Biochemist: The target is a plasmid stabilization system protein: MKVVWTFEAKKSFNGILGYLMEVWTQKEALAFIDLVEDTIEKIKDNPEMFKVSQYNGASREAHITKHTTMFYRILDELIEVEYFWGNFQNPDKIEKLLS

The starting binder is a nanobody: EVQLVESGGGLVQPGGSLRLSCAASGFTFNSDDFIHWVRRAPGKGEELVARINLGDGSTYYADSVKGRFTISADISKNTAYLQMNSLRVEDTAVYYCARFTVIFDSDGSPSLIEHWGQGTLVTVSS

Folding the sequences together gives this model.
Amino acid sequence: MKVVWTFEAKKSFNGILGYLMEVWTQKEALAFIDLVEDTIEKIKDNPEMFKVSQYNGASREAHITKHTTMFYRILDELIEVEYFWGNFQNPDKIEKLLS
Amino acid sequence: EVQLVESGGGLVQPGGSLRLSCAASGFTFNSDDFIHWVRRAPGKGEELVARINLGDGSTYYADSVKGRFTISADISKNTAYLQMNSLRVEDTAVYYCARFTVIFDSDGSPSLIEHWGQGTLVTVSS
Repeated sequence: MKVVWTFEAKKSFNGILGYLMEVWTQKEALAFIDLVEDTIEKIKDNPEMFKVSQYNGASREAHITKHTTMFYRILDELIEVEYFWGNFQNPDKIEKLLS
Repeated sequence: EVQLVESGGGLVQPGGSLRLSCAASGFTFNSDDFIHWVRRAPGKGEELVARINLGDGSTYYADSVKGRFTISADISKNTAYLQMNSLRVEDTAVYYCARFTVIFDSDGSPSLIEHWGQGTLVTVSS
């Protein structure tokens, strides 16, 4: 199953990496990348393993860590990674981006 | 060929100033990049000195340099800088510039790419 990333997904992903490298170290950023890759591989094997998001009826919420969530959707023959949210971000921003 | 080249190091007296430059070639700095200055003093390990996120301009400084050092970048010149003021003997080290960026392969997998310069020596001595 093929995986694609939207512009907003790449932008928000880099934002989380920037946060991790600024307040912690690059080791934490590398660990986050590994978790995201592992989660995506699991989703490729079982696309419906995560709940549908309350923000819309199509996106699903993959909890990467206690503090970070990856939003994705299933489109025919591909997985579309839509957005990354950390609980250090304003939750109103998520609702706007997913609407 | 991808390169980062540091310059501006040298011998300076305590209390003096130096400006380090990190010129990139073979690629262009962009809003997806993180630039680090890392130093290695004789007999010590590596210490992260400063970091800038080119996407939003946010910065980080080690407590040992906070208030004395300033990291910056000029994307139009493809160069990052470390302004070092009020230098101390303990600032003596080789200073390295490093670039971190994320690339995505055709399968959508992210990878963190690291590029390091060769370093420039800063000696603070009377």

Numbering each chain sequentially, without an antibody scheme, how does the binder sit?

Structural biologist: Its CDR3 lays Phe104, Val102, Pro110 and Leu112 across a hydrophobic patch formed by the target's Trp5, Phe13, Leu30 and Ile33. In CDR1, Asp32 hydrogen-bonds to target Asn14, and Phe34 rests on target Gly18 and Met21. CDR2 meets target Met21 and Glu22. All structures and binding outcomes here are computed, with no measurements behind them.

Biochemist: As a first step, does Asp32Asn strengthen the binder's hold?

Structural biologist: No, predicted binding stays roughly where it was. The neutral amide only grazes target Asn14, where aspartate makes a hydrogen bond, while binder Phe100 gains packing against target Met21. These changes may offset each other. The starting sequence remains the working design.

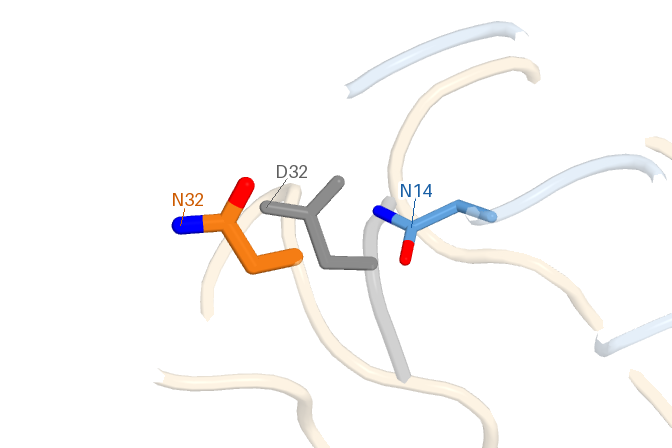
Asp32Asn beside target Asn14, with the old side chain gray, the new one orange and the target residue blue. Only one of the repeated predictions is pictured each time, with dashes for its possible hydrogen bonds; the description keeps to bonds found in a majority of the models.

Biochemist: Is Pro110His, in CDR3, worth making?

Structural biologist: Probably not; binding is predicted to fall sharply. Proline nestles against target Trp5, Phe13 and Ile33, and with histidine the binder cannot be placed reliably. A larger, polar ring presumably fits that greasy patch poorly.

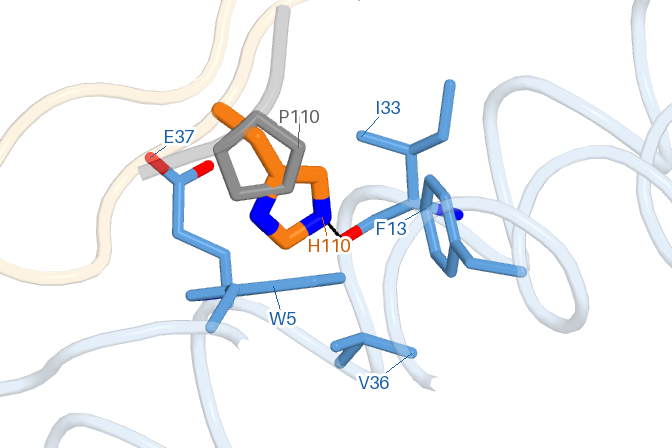
Pro110His with target Trp5, Phe13, Ile33, Val36 and Glu37.

Biochemist: Could Ser58Asn boost binding?

Structural biologist: No, it is expected to stay level. This CDR2 serine hydrogen-bonds to target Glu22, whereas asparagine finds no lasting partner, which suggests that the bond contributes little. Serine stays.

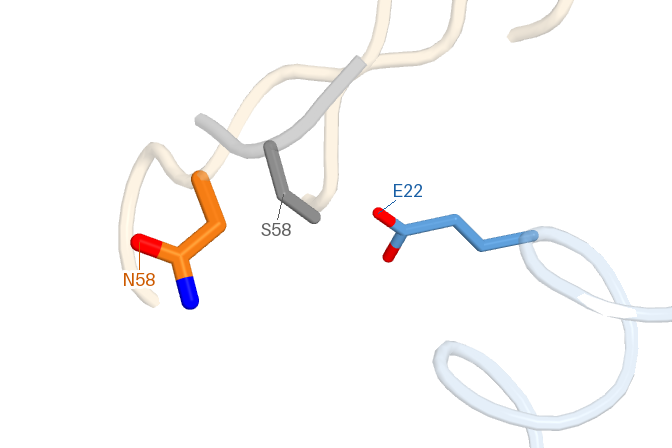
Ser58Asn with target Glu22.

Biochemist: Does the nanobody bind better with Asp32Val?

Structural biologist: No, the prediction is much worse, with no dependable bound arrangement. Valine's side chain cannot hydrogen-bond to target Asn14. Since asparagine loses that bond harmlessly, valine's branched, nonpolar character is probably part of the problem.

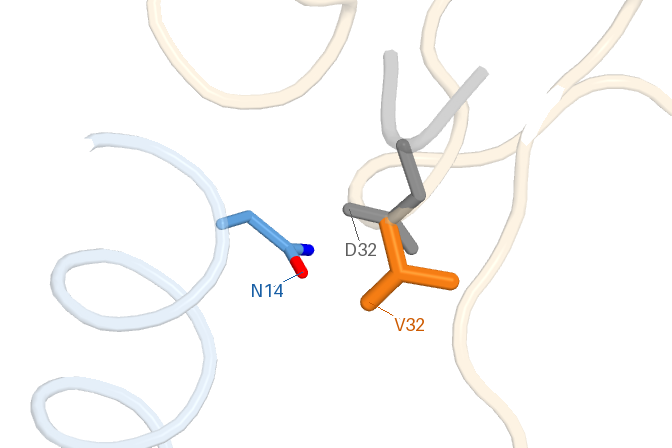
Asp32Val with target Asn14.

Biochemist: If we make Asp32Lys, do we lose affinity?

Structural biologist: Yes, predicted affinity falls steeply. The short partner of target Asn14 becomes a long, positive side chain, which nearby target Lys10 might repel. That is an inference, because the resulting complex is too uncertain to read.

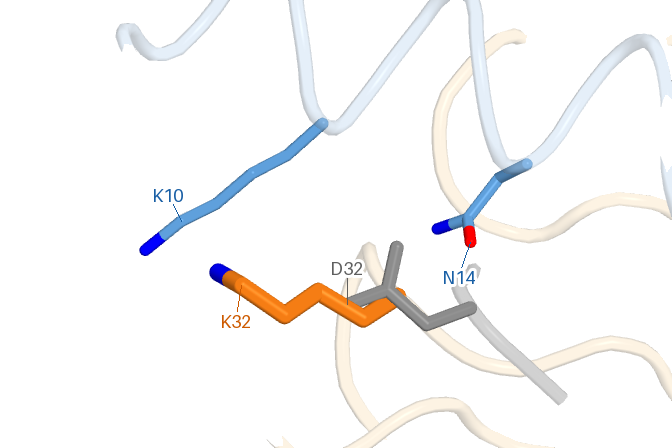
Asp32Lys with target Lys10 and Asn14.

Biochemist: What's the binding outcome of Phe34Leu?

Structural biologist: A large predicted reduction. The CDR1 ring covers Gly18 and Met21 on a target helix, where glycine's lack of a side chain leaves room for a flat group. Leucine yields no convincing placement, perhaps because it cannot cover that surface.

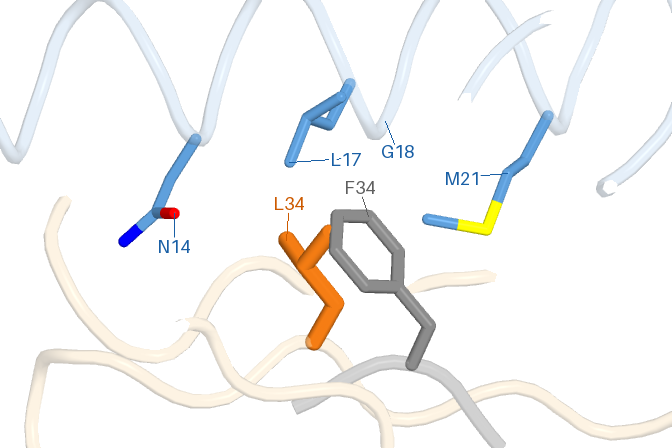
Phe34Leu with target Asn14, Leu17, Gly18 and Met21.

Biochemist: Does Val102Thr strengthen the hold on the target?

Structural biologist: Yes, it greatly strengthens modelled binding. Threonine keeps this CDR3 position against target Phe13 and adds both packing and a hydrogen bond with target Asn14. Exchanging a methyl for a hydroxyl preserves the shape and seems to suit a boundary between nonpolar and polar surface. This becomes the working design.

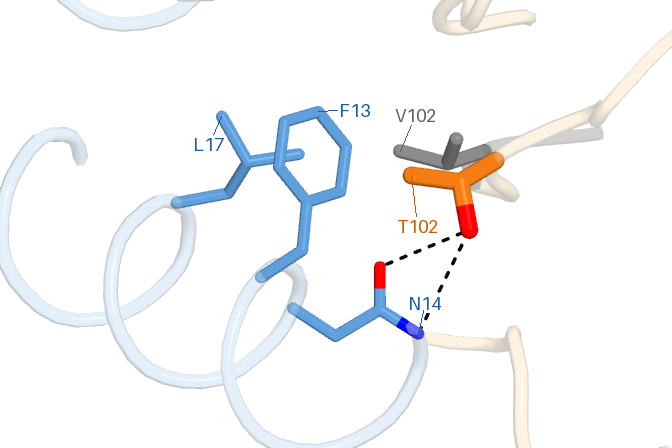
Val102Thr with target Phe13, Asn14 and Leu17.

Biochemist: On that background, is Ser109Asp worth it?

Structural biologist: Not for binding; no real change is expected. Both residues lie against target Glu37 from CDR3, but aspartate brings negative charge near that residue and target Glu41. Added packing between binder Arg51 and target Met21 may compensate. The mutation is not kept.

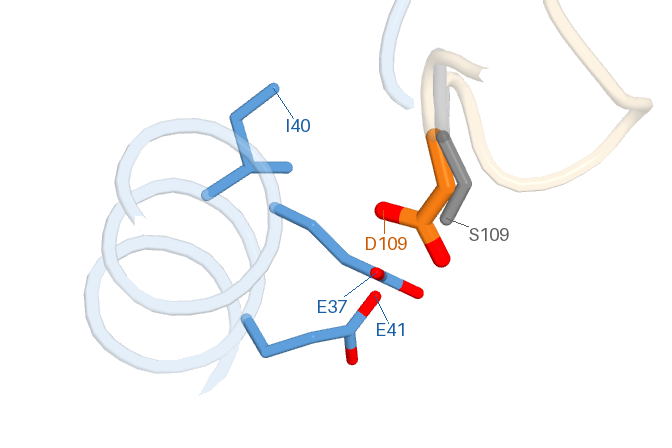
Ser109Asp with target Glu37, Ile40 and Glu41.

Biochemist: Could Phe104Arg boost affinity?

Structural biologist: No, it is predicted to reduce it severely. In the working design, this CDR3 ring sits against target Trp5, Lys10 and Phe13. Arginine leaves the binding geometry unresolved, plausibly because it removes aromatic packing and puts positive charge beside that lysine.

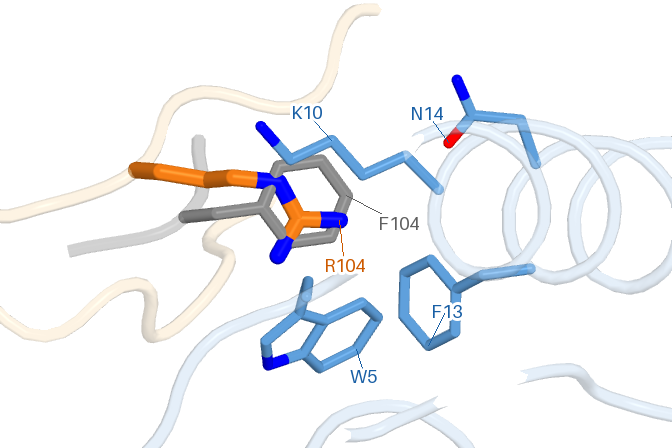
Phe104Arg with target Trp5, Lys10, Phe13 and Asn14.

Biochemist: Does the binder do better with Ser111Met?

Structural biologist: No, computed binding is far worse. This CDR3 serine only brushes target Ile33, yet methionine gives no trustworthy complex. So light a contact doesn't explain the loss, though the loop may need something small or polar here.

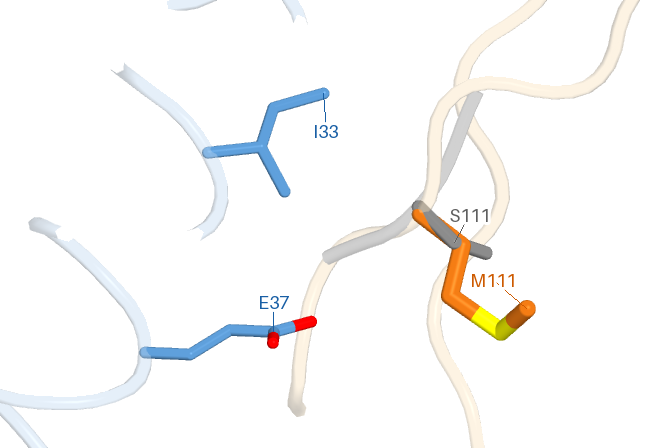
Ser111Met with target Ile33 and Glu37.

Biochemist: If we make Asp107Arg, do we lose affinity?

Structural biologist: Yes, predicted affinity falls. The CDR3 aspartate lightly touches target Val3 and Lys44, and arginine retains only the glancing contact with Val3. Binder Ser109 gains a hydrogen bond to target Glu37, but reversing the charge near Lys44 may cost more. Aspartate stays.

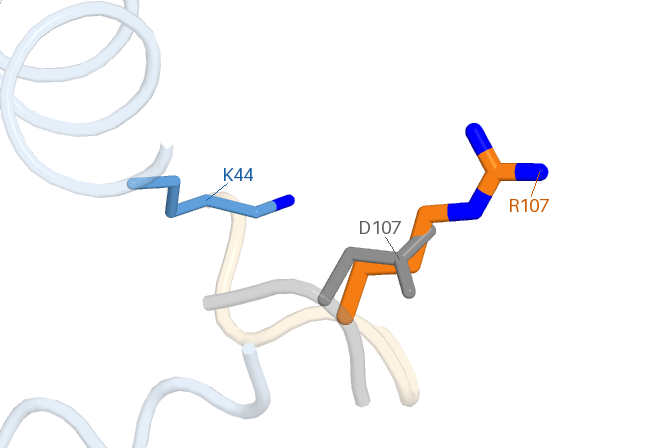
Asp107Arg with target Lys44.

Biochemist: What's the outcome of Phe34Met?

Structural biologist: A large reduction in expected binding. Phenylalanine spans target Asn14, Gly18 and Met21 in the working design, while with methionine the binder's position becomes uncertain. Taken with leucine, this suggests that hydrophobicity alone cannot replace the ring.

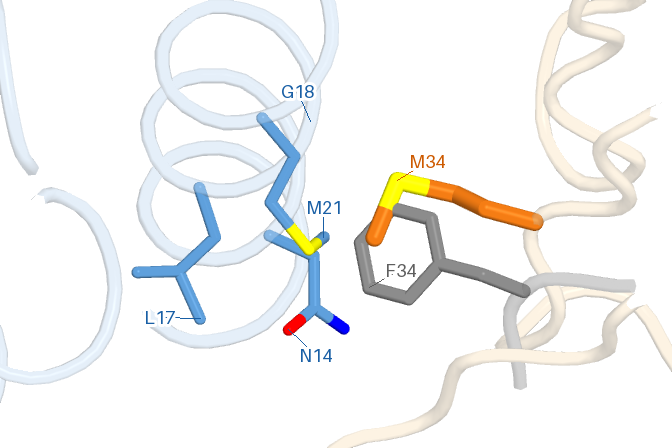
Phe34Met with target Asn14, Leu17, Gly18 and Met21.

Biochemist: Does Ser111Leu strengthen the interaction?

Structural biologist: No, modelled binding gets much weaker. Serine's faint contact with target Ile33 gives way to a complex that cannot be modelled with confidence. As with methionine, a bulky nonpolar side chain may crowd the interface or reshape CDR3.

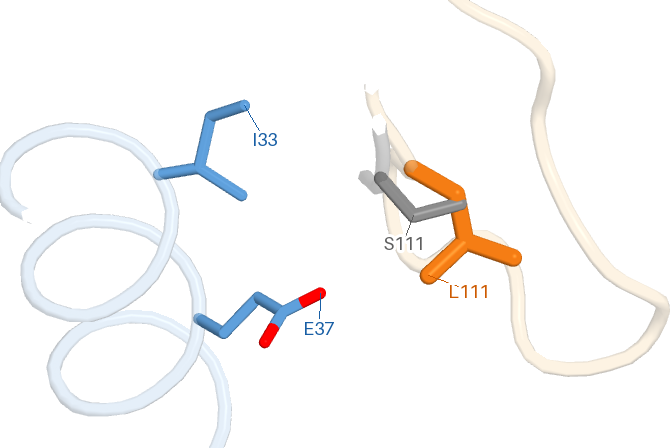
Ser111Leu with target Ile33 and Glu37.

Biochemist: Is Asp32Glu a worthwhile step?

Structural biologist: Probably not; binding is predicted to fall. Glutamate keeps the charge but loses the hydrogen bond to target Asn14, merely skimming it and target Lys10. Its extra methylene probably misplaces the carboxylate. The working design still carries only Val102Thr.

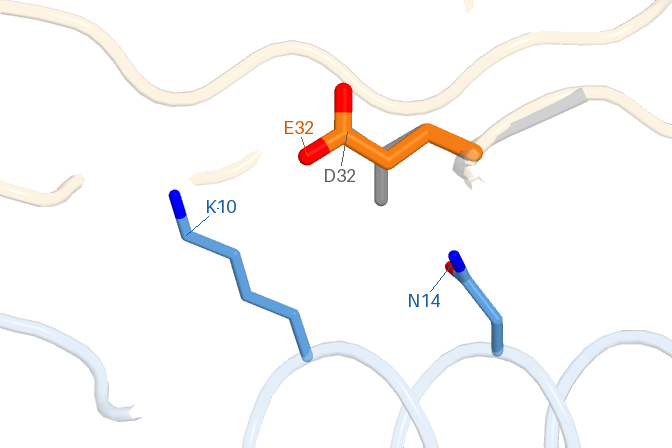
Asp32Glu with target Lys10 and Asn14.

Biochemist: Could Asp32Asn boost binding in the current working design?

Structural biologist: Yes, a boost is predicted, and the mutation is kept. Asparagine now preserves the hydrogen bond to target Asn14 that it loses in the starting background. The only sequence difference is binder Thr102, which also bonds to Asn14 and may help orient it. A mutation's value can depend on its neighbours.

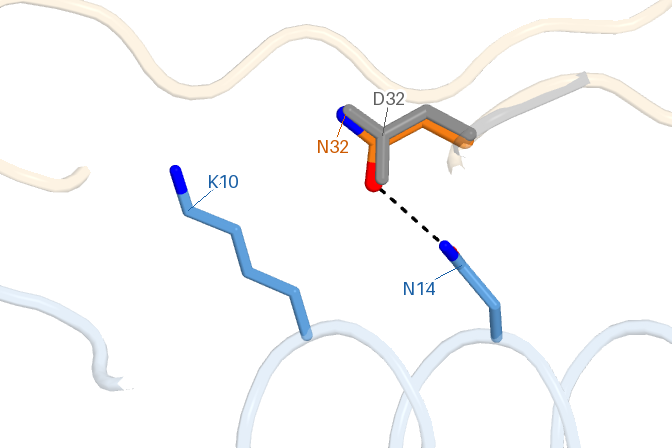
Asp32Asn with target Lys10 and Asn14.

Biochemist: Does the nanobody bind better with Pro110Val?

Structural biologist: Yes, predicted binding is better, and valine joins the working design. It keeps the packing on target Trp5 and Phe13, gives up Ile33, and makes a backbone hydrogen bond to target Glu37, plausibly through the amide hydrogen that proline lacks.

Contacts shift along CDR3 too. The backbones of binder Asp105, Ser106 and Asp107 gain hydrogen bonds to the target's Trp5, Val3 backbone and Lys44, respectively. Meanwhile, binder Gly108 loses its backbone bond to target Trp5, binder Thr102 comes off target Phe13, and binder Leu112 comes off target Ile33. The new bonds appear to outweigh those losses.

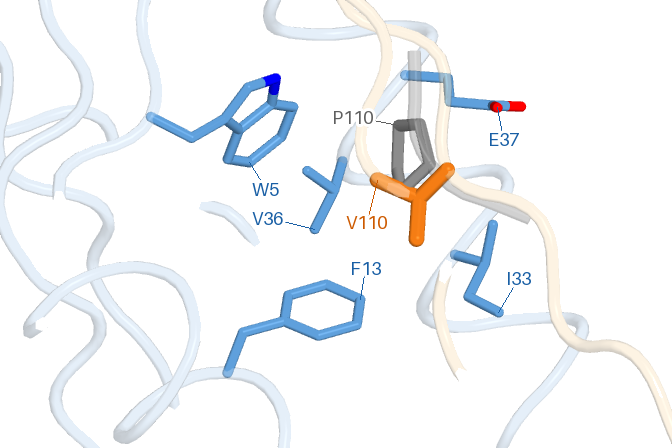
Pro110Val with target Trp5, Phe13, Ile33, Val36 and Glu37.

Biochemist: Which design comes out best overall?

Structural biologist: The one combining Asp32Asn, Val102Thr and Pro110Val. Its interface is confidently modelled, and its predicted binding is far better than the starting design's. Its sequence is: EVQLVESGGGLVQPGGSLRLSCAASGFTFNSNDFIHWVRRAPGKGEELVARINLGDGSTYYADSVKGRFTISADISKNTAYLQMNSLRVEDTAVYYCARFTTIFDSDGSVSLIEHWGQGTLVTVSS

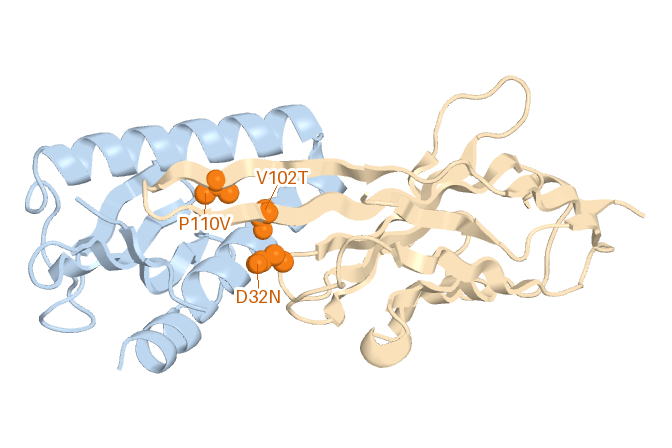
The whole final complex, with the target pale blue, the binder pale orange and the side chains of Asn32, Thr102 and Val110 as orange spheres.

Biochemist: So what does this target want from a binder?

Structural biologist: The predictions favor aromatic rings at binder positions 34 and 104, the first over the target helix around Gly18 and Met21, the second against target Trp5, Lys10 and Phe13. Between them, target Asn14 is best served by short, neutral hydrogen-bonding partners, Thr102 together with Asn32.

At binder position 110 they favor a compact hydrophobic residue, with valine accompanying CDR3 backbone bonds to target Val3, Trp5, Glu37 and Lys44. Around this core, binder Arg51 forms a salt bridge with target Glu22, binder Tyr60 leans on that same glutamate, binder Leu112 covers target Leu17 and Leu30, and binder Glu114 hydrogen-bonds to target Gln26, although no mutation tests these positions.

The predictions argue against replacing the binder's Phe34 with leucine or methionine, putting arginine at 104 or 107, or placing histidine at 110. They also disfavor long or nonpolar side chains at 32 and bulky hydrophobic ones at 111.